Researcher: The target is a bacterial HTH asnC-type domain-containing protein: MAKRNLDDTDRKLIALLRANARTPTAALARNLGLSRSAVQERLRRLERDGVIQGYTLTVASDAAKGGVSAHVLLTLDPKMQDRAMAAVKGLPEATAAYTVSGAHDAIVMLTAETSAHLDEVLTRIGKFPGVNRTTSAILLSTLFERS

The starting minibinder is: SLIVGEMIRGKDYSGELFRAFLRVMDRGAREDKTFYEIFNDLVDAAAAVVARHPEARSIQEAEYSFTDLRTGRRYRAFVRAVRGVLLKLTFRRQ

This is the structural model for those sequences.
């Protein structure tokens, strides 16, 4: 079975696109030391060969704050902690999780598009095997954030 | 036209967006554009349509499927937007 090999230029091209899929071809060419047509030829090959299967733009926008966030503190069965946190990690709404000190074992950061969606996610977390108790706080307004 | 499309889901201006995407996809097929080029054209078209609808206060999601009639290849596009701002666009093979 022949293996498909990416050269160093292919890898750098993919990295540039992963960082910003809106990067103009001229800028890609400058970064890679190639002509624009050479960049396009590489893109056609990577797309044809299935190495690049698609593109996504996601925009972080304060103007789009229709979403809701929560923190949920978990008490976990020690025998099932790894399995419970793997299930949490599988949730697209879970953006971060940490182990914590004190009365709880972990904290999970959640983001959802609506309060109803957030409630559904909280309910699912409470039903995961190994999750003994949940305590959640819905984030209402941002007082400040540091960049 | 070389492209047949289907609106999988969407509300409000998602029909206007679908028609804009059909034009982009058809032109891309005729001009033999790369996925990269078509993706960026879709982003531009989506941003223009979405910007005309700042009155859409709730999150708007739409999903479309496209088939290239010459090759039988299928593509999926997903859009999320709110208040005239494009938040997400995904364009991929099925």
């Amino acid at each position: 079975m022949a293996k498909r090999n990416l050269d160093d230029t292919d890898r750098k091209l993919i990295a540039l696109l992963r960082a910003n899929a809106r990067t103009p071809t001229a800028a890609l060419a400058r970064n890679l030391g190639l002509s624009r047509s050479a960049v396009q030829e590489r893109l056609r090959r990577l797309e044809r060969d299935g190495v690049i299967q698609g593109y996504t733009l996601t925009v972080a926008s304060d103007a789009a704050k229709g979403g809701v966030s929560a923190h949920v503190l978990l008490t976990l069965d020690p025998k099932m902690q790894d399995r419970a946190m793997a299930a949490v990690k599988g949730l697209p709404e879970a953006t971060a999780a940490y182990t914590v000190s004190g009365a709880h074992d972990a904290i999970v950061m959640l983001t959802a598009e609506t309060s109803a969606h957030l409630d559904e996610v909280l309910t699912r977390i409470g039903k995961f095997p190994g999750v003994n108790r949940t305590t959640s706080a819905i984030l209402l307004s941002t007082l400040f954030e540091r960049s | 036209s070389l492209i047949v499309g289907e609106m999988i889901r969407g509300k409000d201006y998602s029909g206007e967006l679908f028609r804009a995407f059909l034009r982009v996809m058809d032109r891309g097929a005729r001009e033999d554009k790369t996925f990269y080029e078509i993706f960026n054209d879709l982003v531009d078209a989506a941003a223009a349509v979405v910007a005309r609808h700042p009155e859409a206060r709730s999150i708007q999601e739409a999903e479309y499927s496209f088939t290239d009639l010459r090759t039988g290849r299928r593509y999926r596009a997903f859009v999320r937007a709110v208040r005239g701002v494009l938040l997400k666009l995904t364009f991929r093979r099925q």

Modeller: All structures and binding outcomes here are computed estimates, and none has been measured.

Researcher: Binder Arg83, in a loop, grazes target Ala63, Lys65 and Gly66, while binder Arg92, in strand 4, grazes target Gln53 and Gly54. With glutamate in place of Arg83 and methionine in place of Arg92, should we expect improvement?

Modeller: No, expect no meaningful difference. Glu83 brushes target Thr114 and Met92 rests against target Gln53 and Gly54, so neither arginine seems essential. The starting design remains the incumbent.

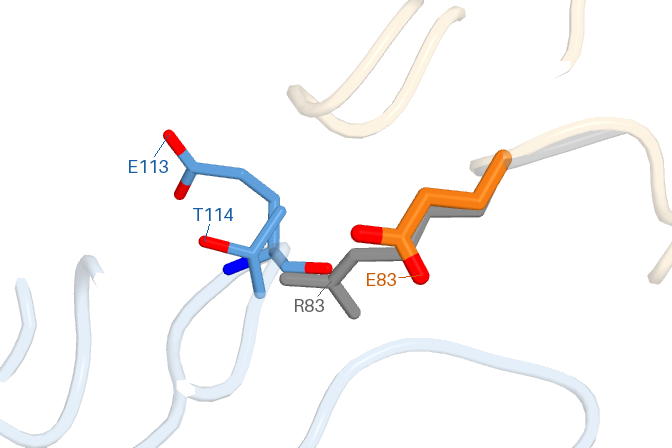
Glutamate in place of Arg83, near target Glu113 and Thr114, with the old side chain gray, the new orange and target residues blue. Dashes in these pictures mark polar contacts in a single prediction; some don't hold up in repeat predictions, and the text doesn't count them.

Researcher: In strand 4, binder Phe91 and Arg93 pair backbones with target Tyr55 and Gln53, and Arg93 also hydrogen-bonds to target Glu47's backbone. How do leucine in place of Phe91 and tyrosine in place of Arg93 alter the interaction?

Modeller: It is predicted to be greatly diminished. No reliable pose emerges. The strand pairing may suffer, but neither change can be singled out.

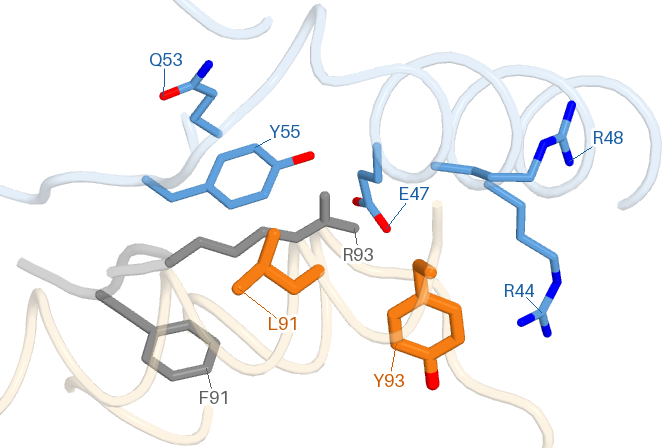
Leucine in place of Phe91 and tyrosine in place of Arg93, with target Glu47, Gln53 and Tyr55.

Researcher: Binder Phe35, in helix 2, lies against target Glu47 and Tyr55, its backbone hydrogen-bonding to Glu47. Does lysine in place of Phe35 weaken binding?

Modeller: No, predicted binding strengthens, and this becomes the incumbent. Lys35 keeps the Glu47 contacts and leaves Tyr55. The pose shifts: binder Thr34 and Glu37 settle against target Gln40, and binder Tyr36 against target Thr25, while binder Arg93 loses both hydrogen bonds. A positive charge may suit the acidic Glu47, though no salt bridge appears.

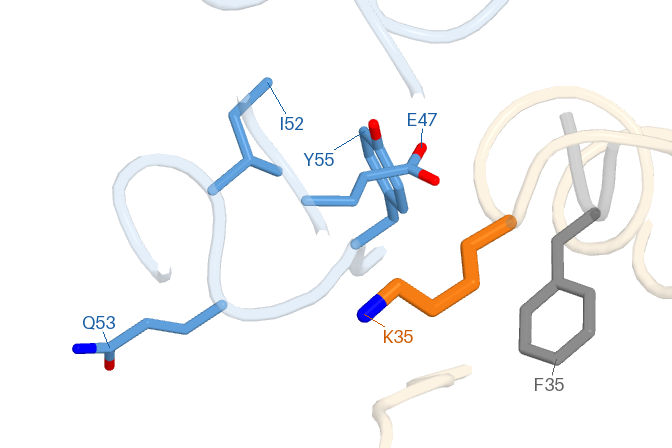
Lysine in place of Phe35, with target Glu47, Ile52, Gln53 and Tyr55.

Researcher: Binder Ile8, in a loop, and Tyr75, in strand 3, have no lasting target contact. Should proline in place of Ile8 and tryptophan in place of Tyr75 improve the binder?

Modeller: Yes, improvement is expected, and both join Lys35 in the incumbent. Pro8 stays off the interface, Trp75 grazes target Gln53, and binder Arg93 regains its backbone pairing with Gln53. The benefit may be indirect and could come from either change.

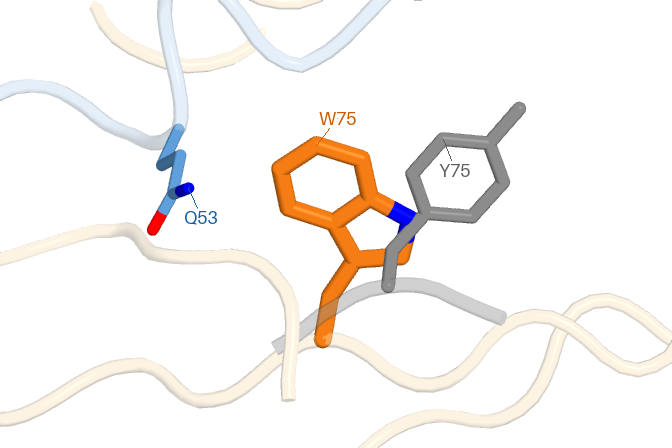
Tryptophan in place of Tyr75, with target Gln53.

Researcher: Binder Pro54, in a loop, makes no consistent target contact. How does arginine in place of Pro54 alter the interaction?

Modeller: The predicted interaction is sharply diminished, with no dependable pose. Contacts don't explain this; perhaps proline's rigidity supports the binder's fold.

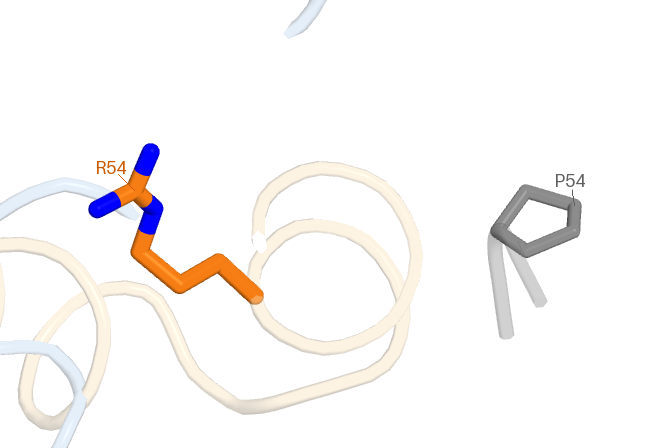
Arginine in place of Pro54, with no target residue near enough to draw.

Researcher: Binder Thr34, in the loop before helix 2, nestles against target Gln40, Leu43 and Arg44. Does arginine in place of Thr34 weaken binding?

Modeller: Yes, severely, according to the prediction. The binder's placement becomes uncertain. A long, positive side chain may crowd this spot and repel Arg44.

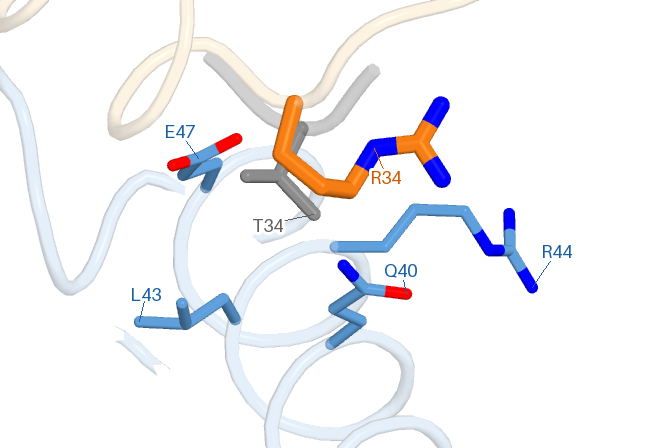
Arginine in place of Thr34, with target Gln40, Leu43, Arg44 and Glu47.

Researcher: Binder Phe39, in helix 2, covers target Ala21, Tyr55, Thr56 and Leu57. With valine in place of Phe39, should we expect improvement?

Modeller: No, expect a steep decline. There is no trustworthy pose, and valine is probably too small to cover this largely nonpolar patch.

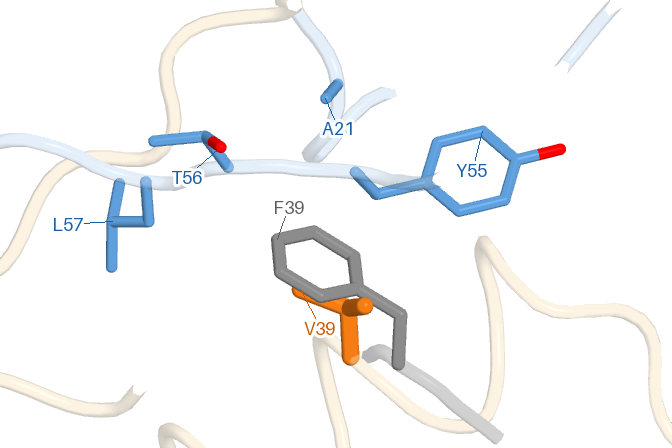
Valine in place of Phe39, with target Ala21, Tyr55, Thr56 and Leu57.

Researcher: Binder Asn40, in helix 2, hydrogen-bonds to target Ala21's backbone and to target Arg22, which it also leans on. Binder Arg57, in a loop, rests on target His117. What do glutamine in place of Asn40 and aspartate in place of Arg57 do to the interaction?

Modeller: They are predicted to diminish it. Gln40 only skims target Ala21, Arg22 and Thr23, and Asp57 brushes target Glu113. The longer amide may misalign the hydrogen bonds, though losing the His117 contact could also matter.

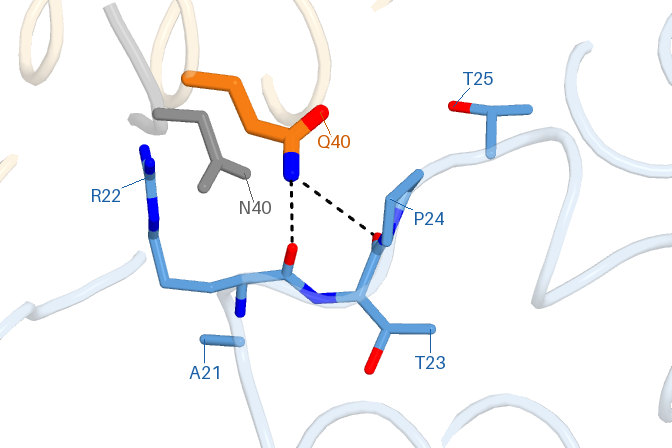
Glutamine in place of Asn40, with target Ala21, Arg22 and Thr23.

Researcher: Binder Leu87, in strand 4, pairs backbones with target Val59. Does histidine in place of Leu87, with leucine in place of Asn40, the partner of target Ala21 and Arg22, weaken binding?

Modeller: Yes, modelled binding weakens. His87 keeps the pairing and binder Tyr36 gains contact with target Thr23, but Leu40 meets Arg22 without hydrogen bonds. Their loss is a plausible cause, though this variant doesn't isolate it.

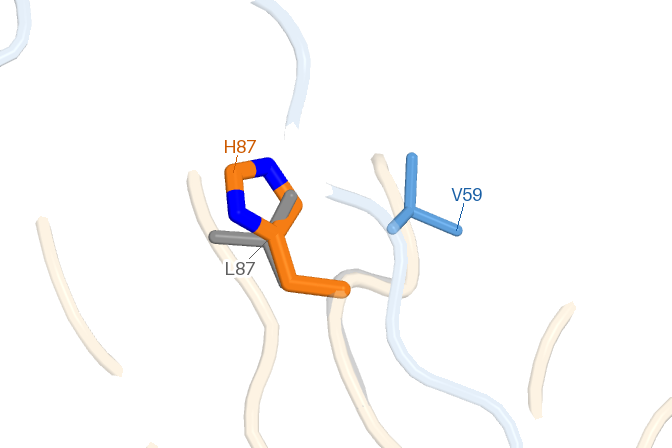
Histidine in place of Leu87, with target Val59.

Researcher: Binder Tyr36, in helix 2, sits among target Leu17, Ala21, Thr25, Leu28, Leu43 and Tyr55. It hydrogen-bonds to the target's Ala21 and Thr23 backbones, and through its own backbone to target Glu47. Should threonine in place of Tyr36, with tyrosine in place of its hydrogen-bonding neighbour Asn40, improve the binder?

Modeller: No, expect a large decline. No convincing pose is found. Threonine probably leaves the pocket underfilled, while Tyr40 may crowd target Arg22.

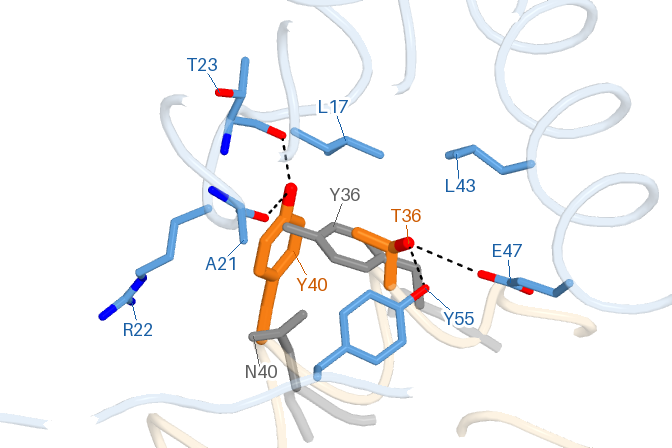
Threonine in place of Tyr36 and tyrosine in place of Asn40, with target Leu17, Arg22, Leu43 and Tyr55.

Researcher: Binder Leu89 and Phe91 pair backbones with target Leu57 and Tyr55. How do proline in place of Leu89 and isoleucine in place of Phe91 alter the interaction?

Modeller: The computed interaction is greatly diminished, and the pose is unresolved. Proline lacks the backbone NH used in strand pairing, making it a likely contributor.

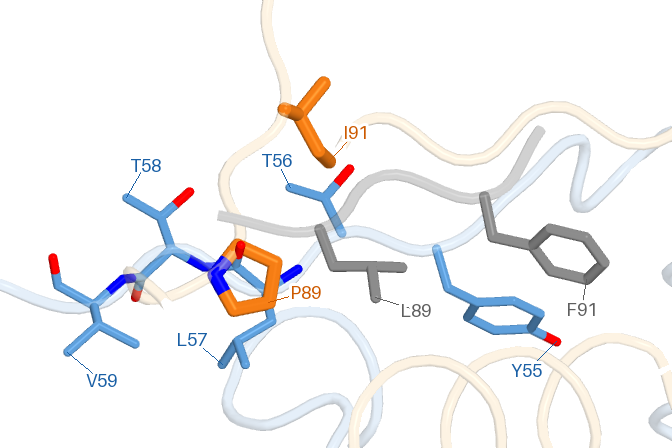
Proline in place of Leu89 and isoleucine in place of Phe91, with target Tyr55 through Val59.

Researcher: Binder Glu37, in helix 2, lies against target Gln40 and hydrogen-bonds to it. Does glutamine in place of Glu37 weaken binding?

Modeller: Yes, it is predicted to. Gln37 only grazes Gln40, without the hydrogen bond, suggesting that the charged carboxylate is the better acceptor here.

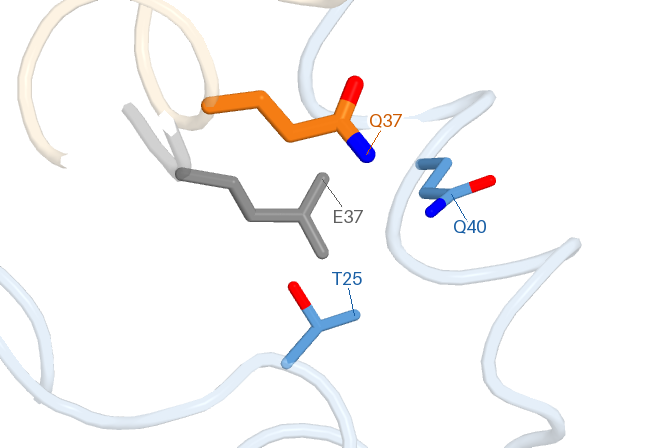
Glutamine in place of Glu37, with target Thr25 and Gln40.

Researcher: With only isoleucine in place of Phe91, the backbone partner of target Tyr55, should we expect improvement?

Modeller: No, expect a decline. Ile91 keeps the pairing and presses against Tyr55, but binder Phe39 loses contact with target Ala21. The ring at 91 may help position helix 2. The drop is milder than with Pro89 included, suggesting proline does additional harm.

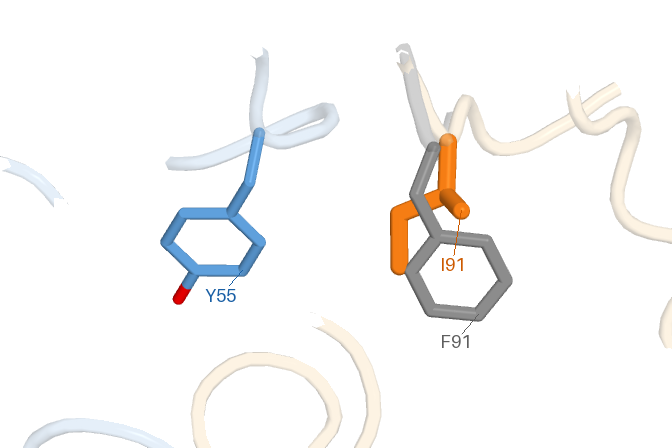
Isoleucine in place of Phe91, with target Tyr55.

Researcher: Binder Thr34 touches target Gln40, Leu43 and Arg44, and binder Tyr36 fills the leucine-lined pocket. How do serine in place of Thr34 and arginine in place of Tyr36 alter the interaction?

Modeller: It is expected to be much diminished. Ser34 retains only Arg44. Arg36 keeps tyrosine's hydrogen bonds and adds one to target Thr25, but loses close packing with target Ala21, Thr25 and Leu28. Binder Asn40 also loses much of its hold on target Ala21 and Arg22. The extra hydrogen bond apparently cannot offset these losses.

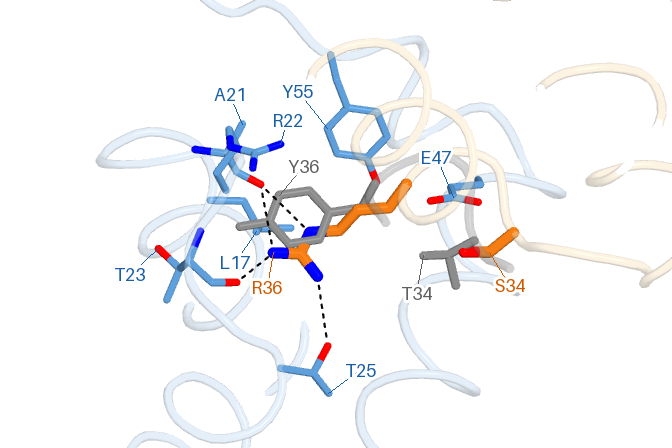
Serine in place of Thr34 and arginine in place of Tyr36, with target Leu17, Ala21, Thr23 and Thr25.

Researcher: Does arginine in place of Tyr36, in that same pocket, weaken binding on its own?

Modeller: Yes, predicted binding falls steeply, with no credible pose, even with binder Thr34 intact. Burying a charge among leucines is probably costly.

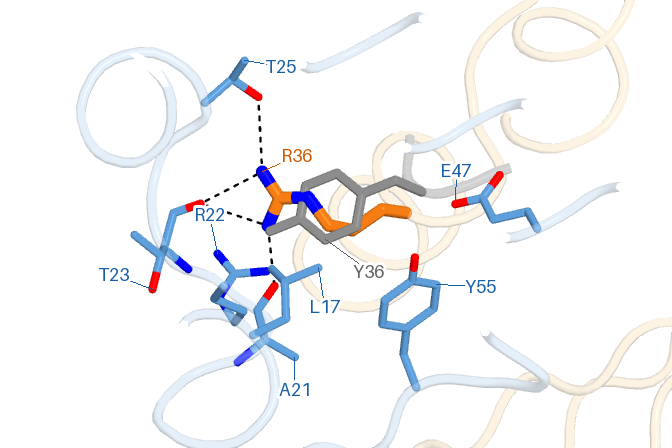
Arginine in place of Tyr36, with target Leu17, Ala21, Thr23 and Tyr55.

Researcher: Binder Phe39 covers the patch around target Tyr55 and Leu57, and binder Leu86, in strand 4, brushes target Leu57 and Val59. Should glutamine in place of Phe39 and tryptophan in place of Leu86 improve the binder?

Modeller: No, expect a large decline. The binder cannot be reliably placed. As with valine, losing the ring at 39 may be responsible, though the bulky Trp86 could contribute.

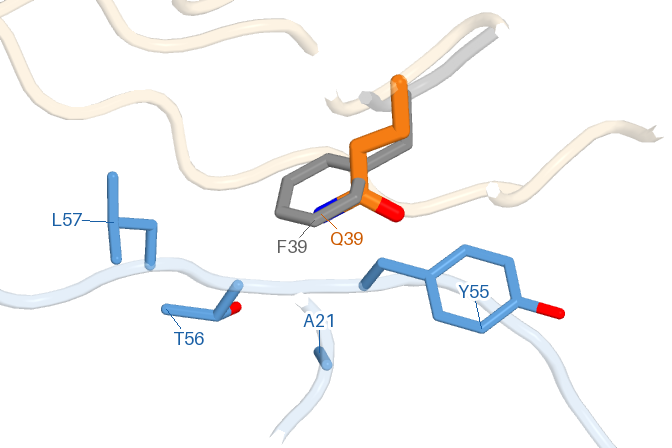
Glutamine in place of Phe39, with target Ala21, Tyr55, Thr56 and Leu57.

Researcher: Binder Ser58, in a loop, rests against target Pro92. How does asparagine in place of Ser58 alter the interaction?

Modeller: It leaves the predicted interaction essentially unaltered, and the incumbent stays. Asn58 lightly touches target Ser115 instead, so the Pro92 contact seems dispensable.

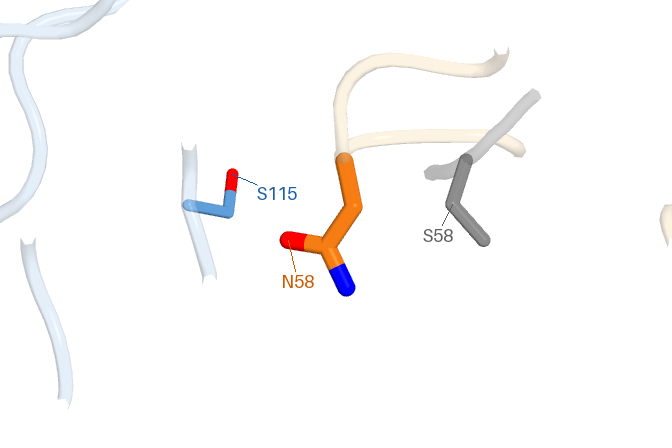
Asparagine in place of Ser58, with target Ser115.

Researcher: Which design comes out best?

Modeller: The one with lysine in place of Phe35, proline in place of Ile8 and tryptophan in place of Tyr75. It is predicted to be far better than the start, with a confidently modelled interface: SLIVGEMPRGKDYSGELFRAFLRVMDRGAREDKTKYEIFNDLVDAAAAVVARHPEARSIQEAEYSFTDLRTGRRWRAFVRAVRGVLLKLTFRRQ

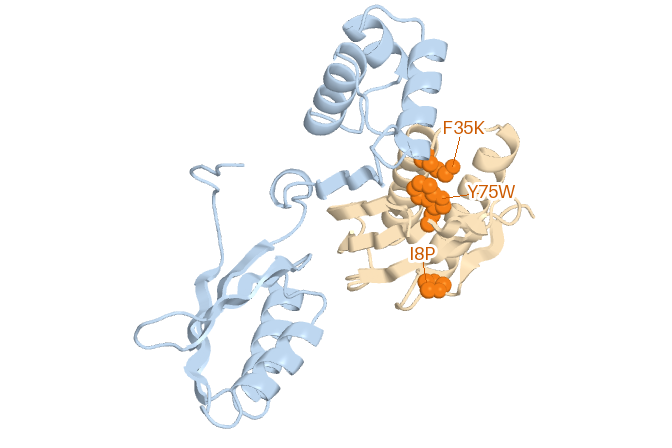
The final complex, with the target pale blue, the binder pale orange and side chains that differ from the start as orange spheres.

Researcher: What does this target want from a binder?

Modeller: The predictions favor a helix and a strand working together. On binder helix 2, they favor tyrosine at 36 to fill the leucine-lined pocket and hydrogen-bond to the target backbone, and phenylalanine at 39 over target Tyr55 and Leu57. Around these they prefer compact threonine at 34, lysine at 35 beside target Glu47, glutamate at 37 for target Gln40, and probably asparagine at 40 for target Ala21 and Arg22. Binder Val43 and Asp44, which no variant changes, add packing and a salt bridge to that arginine.

Binder strand 4 pairs with the target backbone through positions 87, 89, 91 and 93, with phenylalanine preferred at 91. The predictions argue against proline in that strand, smaller or nonaromatic residues at 36 and 39, arginine at 34, and arginine in place of Pro54, even though that loop residue lies off the interface.